# Antibody Fv variants against a Dictyoglomus DUF4387 domain-containing protein

The target is a DUF4387 domain-containing protein from Dictyoglomus.

Target sequence: MRHKLIDLAKVIRTKNSGPFILTIDIIFKDSYVYKRLKEIDYFSKVWWAQVYGINLDDVISVIYFDPVSAVKANIKRRVPSGSPGDTDVYGAQQHAPLLEVEIDV

Starting Fv, numbered sequentially along each chain: VH: EVQLVQSGAEVKKPGESLKISCKGSGYTSTIVIIAWVRQMPGKGLEWMGMIYMLRSITRYSPSFQGQVTISADKSITTAYLQWSSLKASDTAMYYCARTKIHTSAEFAYWGQGTLVTVSS VL: DIVMTQTPLSSPVTLGQPASISCRSSQSIADSDGDSWYSWLQQRPGQPPRLLIYKVSNRASGVPDRFSGSGAGTDFTLKISRVEAEDVGVYYCMQVLPQPYTFGGGTKVEIK

Modelled complex:
């Protein structure tokens, strides 16, 4: 059954951890949902790159924190090499890309 | 099972426009990335570009930038490849492909191909 | 652009015998974790390509265990331990880390 990530999460927050690093935290409401998603590595580096539309190498790390049922990602921000006029994902430094994400739990 | 179904073969004349489609179905994440791959007659494979459907972000191979338009309608999980003015050299088989989520298997699913023939 | 060089261009093989296909990338395809983003595709006559191997050595779903991938650095190999009639086709290596994604030129496997 699909759920919006924003409905499963207690907290979704972002912060700048340096001039070119965005940190994203997702803290889940239900620890059983979190544990099931962790078991399959749902929030892999590939998943984060796909959500943010960035190169895989720009996803620095993904960390699961069991005591608080949270997953954290650190991503680099850079101007994508691409065609002139393409939408730059640089503006995706906030949690906005996560607002429309659905999770099949 | 994930399936990619492409629109049917096309026979066109130089100068005409064309839009071909790739419709996805099956159990999938809301994260959908569709790539387009060209295979000219008797030749190998060429990555043309891709679209991240969630935010409509497109990426083009430099060889195809400005030659085609990649777009999508995520409400029906369909990607498009478009020419404003076809050339005889656009005669080729065009495939769409997508990633298998969670295993990082790029191009795990392929459409059946759309043959485009452009001749005077 | 990363150039992918495949050898041989053609590999005629007796049924039941092994086949080996090599691919060399012009530069490293390893990510920051050391994973190399190297894949192998099979294209049977008249069919779309099919993923065989991803991330060097992982078989895709439904791929027989007679197919194996290996390699490190810039040198990667696909092996078919015992070629069957259904293995006839063209095999492509590809890299999927830096864009544009690039393919090798293909290796035609055929039964002699």
């Amino acid at each position: 059954m699909r759920h919006k990530l924003i409905d499963l999460a207690k907290v979704i927050r972002t912060k700048n951890s340096g001039p070119f690093i965005l940190t994203i935290d997702i803290i889940f409401k239900d620890s059983y949902v979190y544990k099931r998603l962790k078991e399959i590595d749902y929030f892999s580096k590939v998943w984060w790159a796909q959500v943010y539309g960035i190169n895989l190498d720009d996803v620095i790390s993904v960390i699961y924190f069991d005591p608080v049922s949270a997953v954290k990602a650190n991503i680099k921000r850079r101007v994508p090499s691409g065609s002139p006029g393409d939408t730059d994902v640089y503006g995706a430094q906030q949690h906005a890309p996560l607002l429309e994400v659905e999770i099949d739990v | 099972e994930v399936q990619l179904v492409q629109s049917g073969a096309e026979v066109k004349k130089p100068g005409e426009s064309l839009k071909i489609s790739c419709k996805g179905s099956g159990y999938t994440s809301t994260i959908v990335i569709i790539a387009w791959v060209r295979q000219m007659p008797g030749k190998g494979l060429e990555w043309m570009g891709m679209i991240y459907m969630l935010r409509s972000i497109t990426r083009y191979s430099p060889s195809f930038q400005g030659q085609v338009t990649i777009s999508a309608d995520k409400s029906i999980t369909t990607a498009y490849l478009q020419w404003s003015s076809l050339k005889a050299s656009d005669t080729a088989m065009y495939y769409c492909a997508r990633t298998k989520i969670h295993t990082s298997a790029e191009f795990a699913y392929w459409g059946q191909g759309t043959l485009v023939t452009v001749s005077s | 652009d990363i150039v992918m060089t495949q050898t041989p261009l053609s590999s005629p093989v007796t049924l039941g015998q092994p086949a080996s296909i090599s691919c060399r990338s012009s530069q490293s395809i390893a990510d920051s974790d050391g994973d190399s983003w190297y894949s192998w595709l099979q294209q049977r006559p008249g069919q779309p390509p099919r993923l065989l191997i991803y991330k060097v050595s992982n078989r895709a779903s439904g791929v027989p265990d007679r197919f194996s991938g290996s390699g490190a650095g810039t040198d990667f190999t696909l092996k078919i331990s015992r070629v069957e009639a259904e293995d006839v086709g063209v095999y492509y290596c590809m890299q999927v880390l830096p864009q544009p994604y690039t393919f090798g030129g293909g290796t035609k496997v055929e039964i002699k």

All structures and outcomes here are computed predictions, with no assay behind them.

## Round 1: heavy T28S + Y52F + L54F

Heavy T28S + Y52F + L54F leaves predicted binding essentially unchanged. Heavy Ser28 hydrogen-bonds to target Arg2, as the threonine's backbone does before the mutation. Heavy Phe52 keeps target Gln50 and Gly53 and adds Ala49 and Ile54, while heavy Phe54 rests against target Val51, Pro97, Glu100 and Val101, which leucine only grazes.

Elsewhere, heavy Arg55 gains a hydrogen bond to the target Tyr52 backbone, but heavy Lys74 loses its salt bridge to target Glu100 and heavy Thr30 its packing against target Glu102. Gains and losses may cancel. The starting design remains the parent sequence.

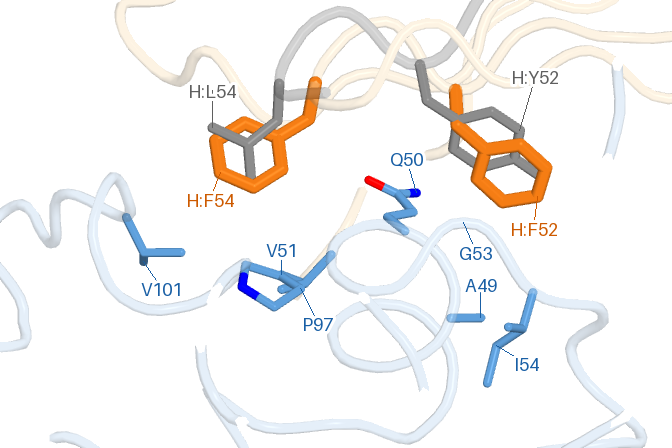
Heavy Y52F + L54F near target Gln50, Val51, Gly53 and Pro97, with old side chains gray, new ones orange and target residues blue. Only one of the repeated predictions is pictured each time, with dashes for its possible hydrogen bonds; the description keeps to bonds found in a majority of the models.

## Round 2: heavy R55T + H102F + light W37L

With heavy R55T + H102F + light W37L, the modelled interface deteriorates sharply. In the parent sequence, heavy Arg55 lies against target Pro97, heavy His102 against target Tyr42, and light Trp37 across target Val46 and Leu56. Shrinking the tryptophan could uncover that hydrophobic patch, but the variant cannot be placed reliably, so its contacts are unknown.

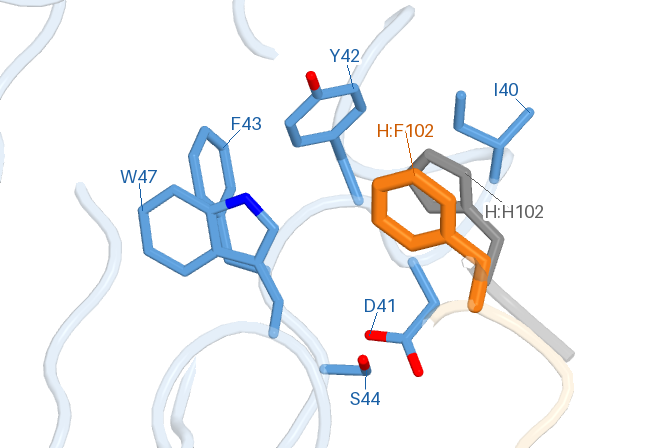
Heavy H102F overlaid on the parent's pose, near target Tyr42 and Trp47.

## Round 3: heavy Y52F + R55W + light W37Y

Heavy Y52F + R55W + light W37Y is predicted to bind far worse. The replaced residues contact target Gln50, Gly53, Pro97, Val46 and Leu56, and no dependable structure shows what succeeds them. Since heavy Y52F is tolerated in round 1, the other mutations are likelier causes, though neither is isolated.

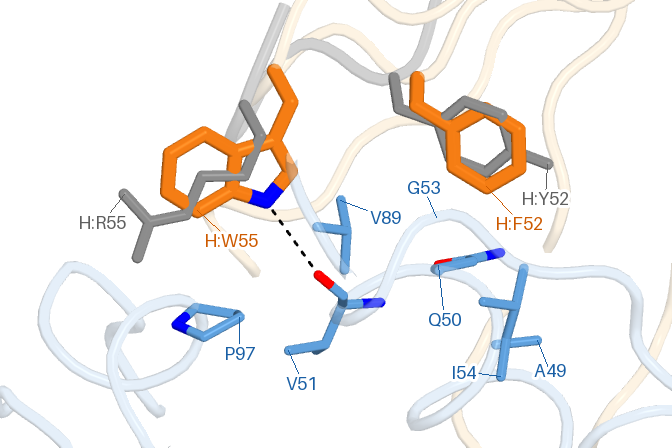
Heavy Y52F + R55W with target Gln50, Gly53 and Pro97.

## Round 4: heavy A105M

Heavy A105M is predicted to stabilize the complex greatly. Alanine at this CDR-H3 position makes no consistent target contact, whereas methionine reaches Val46 on a target helix. Its long, flexible, nonpolar side chain plausibly fills space that alanine leaves empty.

The heavy Val32 backbone also gains a hydrogen bond to target Gln50, while heavy Thr28 loses its bond to target Arg2 and heavy Thr30 its packing against target Glu102. This variant becomes the parent sequence.

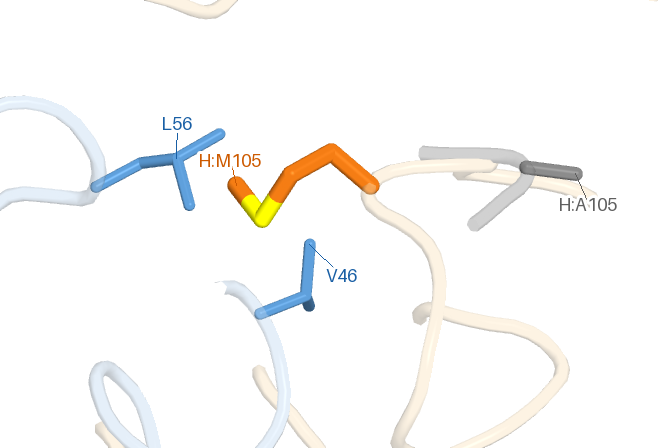
Heavy A105M beside target Val46 and Leu56, with the old binder overlaid on the new pose.

## Round 5: heavy S104G + light S32G + P98L

Predicted binding weakens severely with heavy S104G + light S32G + P98L. In the parent sequence, light Ser32 hydrogen-bonds to target Lys45 and the target Ile60 backbone, while heavy Ser104 and light Pro98 only brush target Val46 and Asp57, respectively. Losing the light-chain hydroxyl may matter, but the variant's placement is too uncertain to tell.

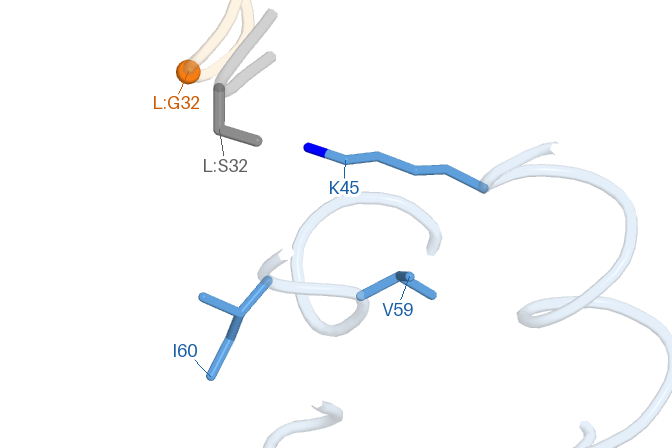
Light S32G overlaid on the parent's pose, near target Lys45 and Ile60.

## Round 6: heavy I33Y + M105V + light S32K

Heavy I33Y + M105V + light S32K is predicted to destabilize the complex markedly. No reliable arrangement emerges, and each mutation offers a possible cause. Tyrosine may crowd target Gln50, valine may fall short of target Val46, and lysine puts a positive charge where serine hydrogen-bonds to target Lys45.

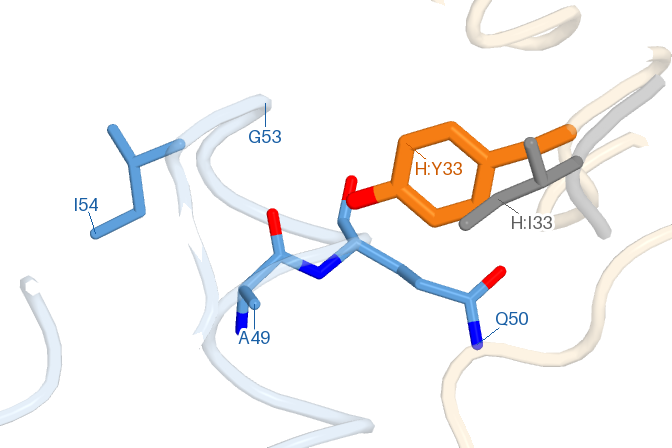
Heavy I33Y overlaid on the parent's pose, near target Ala49 and Gln50.

## Round 7: heavy L54W + R55W + T103H

The modelled interface deteriorates greatly under heavy L54W + R55W + T103H. Heavy Trp54 trades leucine's contact with target Val51 for Glu100. Heavy Trp55 keeps target Pro97, adds Ala96 and hydrogen-bonds to the Val51 backbone. Heavy His103 only skims target Ser44, against which threonine packs, and the bond from heavy Val32 to target Gln50 disappears. The bulky rings may gain local contacts at the expense of the surrounding fit.

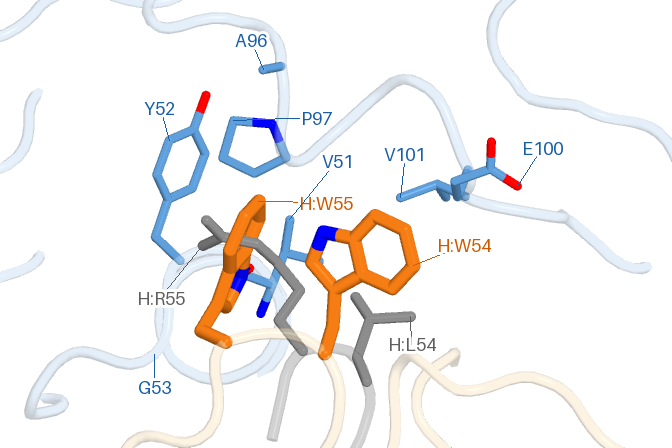
Heavy L54W + R55W with target Val51, Ala96, Pro97 and Glu100.

## Round 8: heavy Y52N + H102W + light P98V

The variant carrying heavy Y52N + H102W + light P98V is predicted to bind much worse. In the parent sequence, heavy Tyr52 covers target Ala49, Gln50, Gly53 and Ile54. Heavy His102 sits against target Tyr42 and Trp47, its backbone bonding to Trp47 and Gln50, while light Pro98 makes little contact. Resizing the two well-connected rings probably disrupts their fit, although no trustworthy structure confirms this.

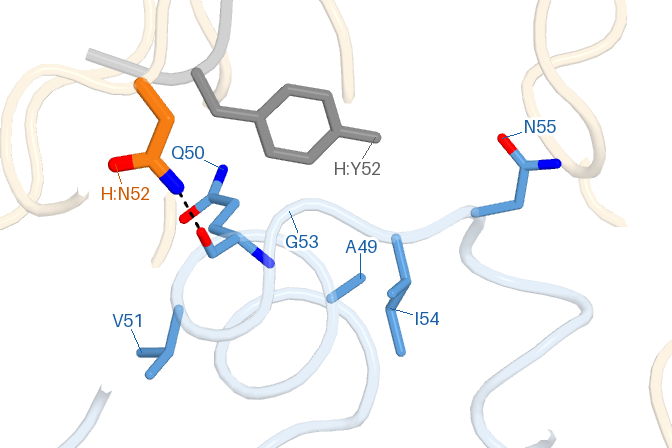
Heavy Y52N with target Ala49, Gln50, Gly53 and Ile54.

## Round 9: heavy I33L

Heavy I33L alone is predicted to weaken binding. Leucine still meets target Gln50, but heavy Val32 loses its backbone bond to that residue and heavy Met105 leaves target Val46. A new salt bridge between light Asp31 and target Lys45 does not compensate. Isoleucine's particular shape may help position neighboring contacts.

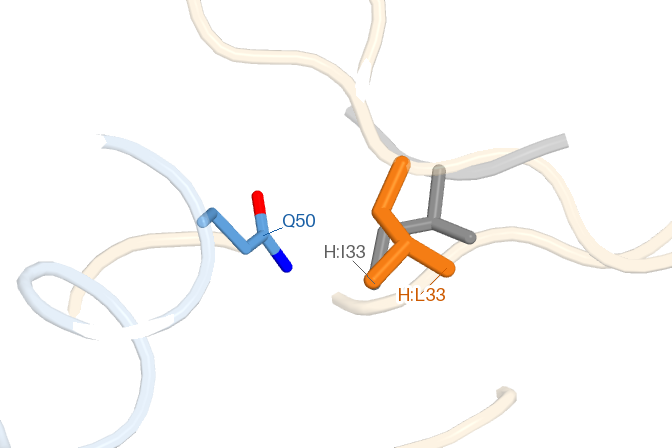
Heavy I33L beside target Gln50.

## Round 10: heavy I33V + light W37Y + Q99T

Heavy I33V + light W37Y + Q99T is predicted to destabilize the complex. Heavy Val33 retains target Gln50, but light Tyr37 contacts only target Leu56, where tryptophan also spans Val46. Light Thr99 keeps the hydrogen bond to target Asn55 without glutamine's packing. Heavy Thr28 regains its bond to target Arg2, and heavy Val32 loses its bond to target Gln50. Thinner packing from the smaller side chains is a plausible explanation.

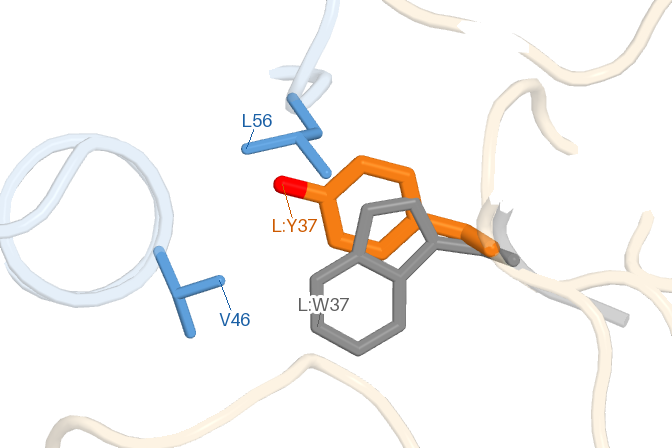
Light W37Y with target Val46 and Leu56.

## Round 11: heavy S104M

A large predicted weakening of binding follows heavy S104M. Serine makes only glancing contact with target Val46, and the methionine variant has no well-defined placement. This single mutation suggests that a long side chain here is incompatible with the available space or the shape of CDR-H3.

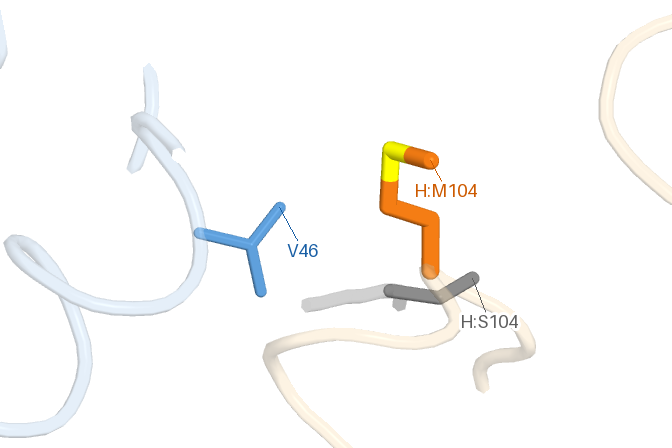
Heavy S104M overlaid on the parent's pose, beside target Val46.

## Round 12: heavy I57V

Heavy I57V makes no appreciable difference to the modelled interface. Both side chains rest against target Gly53, so isoleucine's extra carbon appears dispensable. The parent sequence keeps isoleucine.

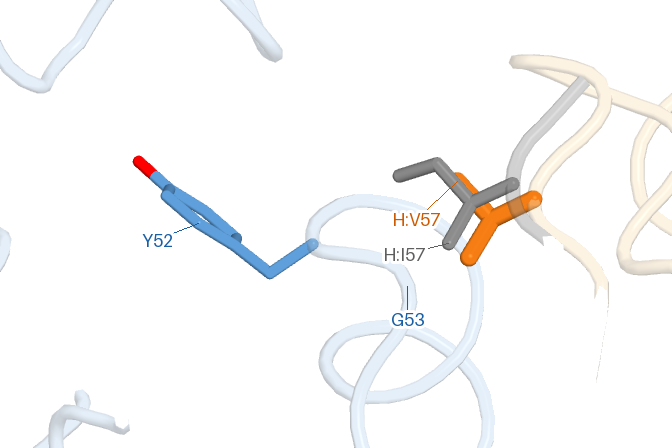
Heavy I57V near target Tyr52 and Gly53.

## Round 13: heavy L54R + light S32W + D33Y

Heavy L54R + light S32W + D33Y is predicted to destabilize the complex severely. Arginine introduces charge where leucine meets nonpolar target Val51. The light-chain mutations remove the hydroxyl and carboxylate that engage target Lys45. Either mismatch could contribute, but the new contacts cannot be established with confidence.

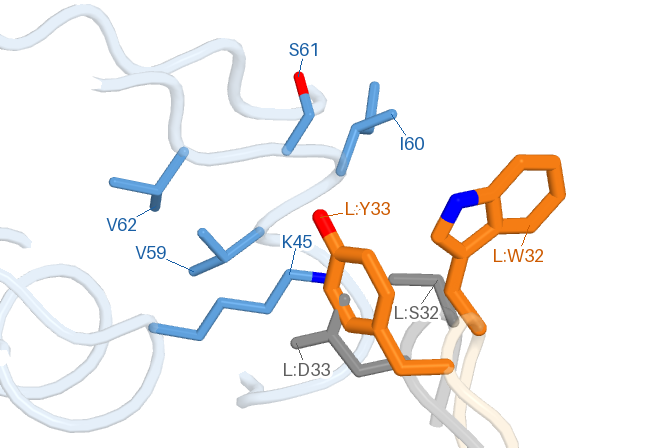
Light S32W + D33Y overlaid on the parent's pose, near target Lys45 and Ile60.

## Round 14: heavy V32Y + light P98T + Q99T

The modelled interface improves with heavy V32Y + light P98T + Q99T. Where proline merely grazes target Asp57, light Thr98 packs against and hydrogen-bonds to target Asn55. Light Thr99 preserves glutamine's contacts with that asparagine and adds a backbone bond. Light Leu97 gains a backbone-to-backbone bond with target Leu56, and heavy Thr28 regains its bond to target Arg2.

Heavy Tyr32 lacks valine's backbone bond to target Gln50 in this model. The benefit may therefore come from small hydroxyl-bearing residues complementing the asparagine's amide, though no mutation is isolated. This variant becomes the parent sequence.

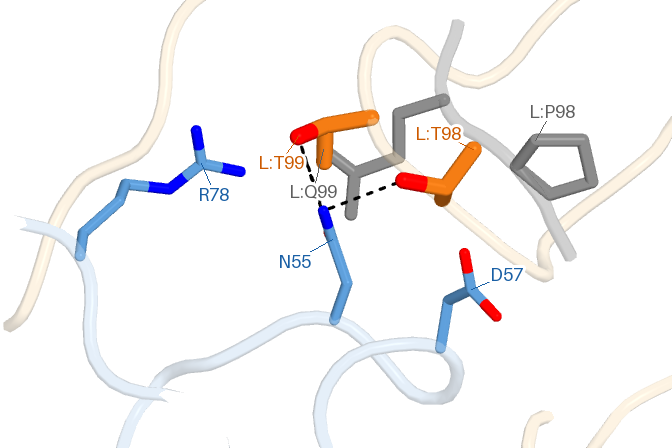
Light P98T + Q99T with target Asn55, Asp57 and Arg78.

## Round 15: heavy R55M + I101D + S104G

Heavy R55M + I101D + S104G is predicted to strengthen binding. Heavy Met55 keeps target Pro97 and adds Glu100. Heavy Asp101 and Gly104 each replace marginal contact with a backbone hydrogen bond to target Gln50. Heavy Leu54 gains packing against target Glu100, and heavy Met105 against target Gln50. Heavy Arg59 no longer sits close to the like-charged target Arg78, although light Leu97 loses its packing against target Leu56.

Smaller side chains may let the CDR-H3 backbone approach the target helix, but credit cannot be divided. Heavy S104G also appears in round 5, so that loss probably reflects the accompanying mutations or the different background. All three mutations are carried forward.

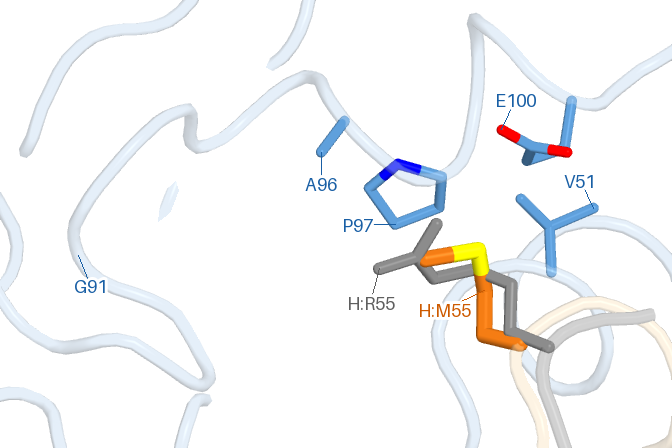
Heavy R55M with target Val51, Pro97 and Glu100.

## Final design: heavy V32Y + R55M + I101D + S104G + A105M + light P98T + Q99T

The round 15 variant is the best of the series and is predicted to bind far better than the start. Its interface is modelled with confidence, and here the heavy Tyr32 backbone does bond to target Gln50.

Final sequence: VH: EVQLVQSGAEVKKPGESLKISCKGSGYTSTIYIIAWVRQMPGKGLEWMGMIYMLMSITRYSPSFQGQVTISADKSITTAYLQWSSLKASDTAMYYCARTKDHTGMEFAYWGQGTLVTVSS VL: DIVMTQTPLSSPVTLGQPASISCRSSQSIADSDGDSWYSWLQQRPGQPPRLLIYKVSNRASGVPDRFSGSGAGTDFTLKISRVEAEDVGVYYCMQVLTTPYTFGGGTKVEIK

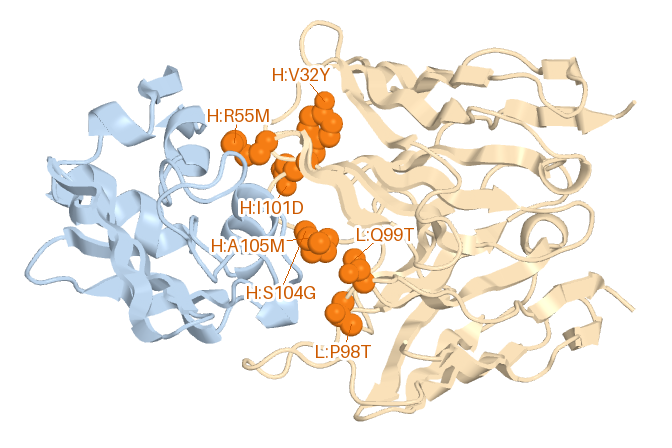
The final complex, with the target pale blue, the binder pale orange and side chains differing from the start as orange spheres.

## What the predictions favor

Around target Gln50, the predictions favor backbone hydrogen bonds from heavy positions 32, 101 and 104, framed by isoleucine at heavy 33 and an aromatic ring at heavy 52. Target Val46 and Leu56 suit large hydrophobic partners: light Trp37 and heavy Met105, the only gain isolated by a single mutation. Heavy His102 fits against target Tyr42 and Trp47, while nonpolar heavy Leu54 and Met55 cover target Val51, Pro97 and Glu100.

The favored polar partners are small, with light Ser32 and acidic Asp33 at target Lys45, and light Thr98 and Thr99 at target Asn55.

The predictions disfavor methionine at heavy 104 and even the conservative leucine at heavy 33. Less certainly, because the mutations come in combinations, they argue against shrinking light Trp37, placing tryptophan at heavy 55, or removing the polar partners of target Lys45.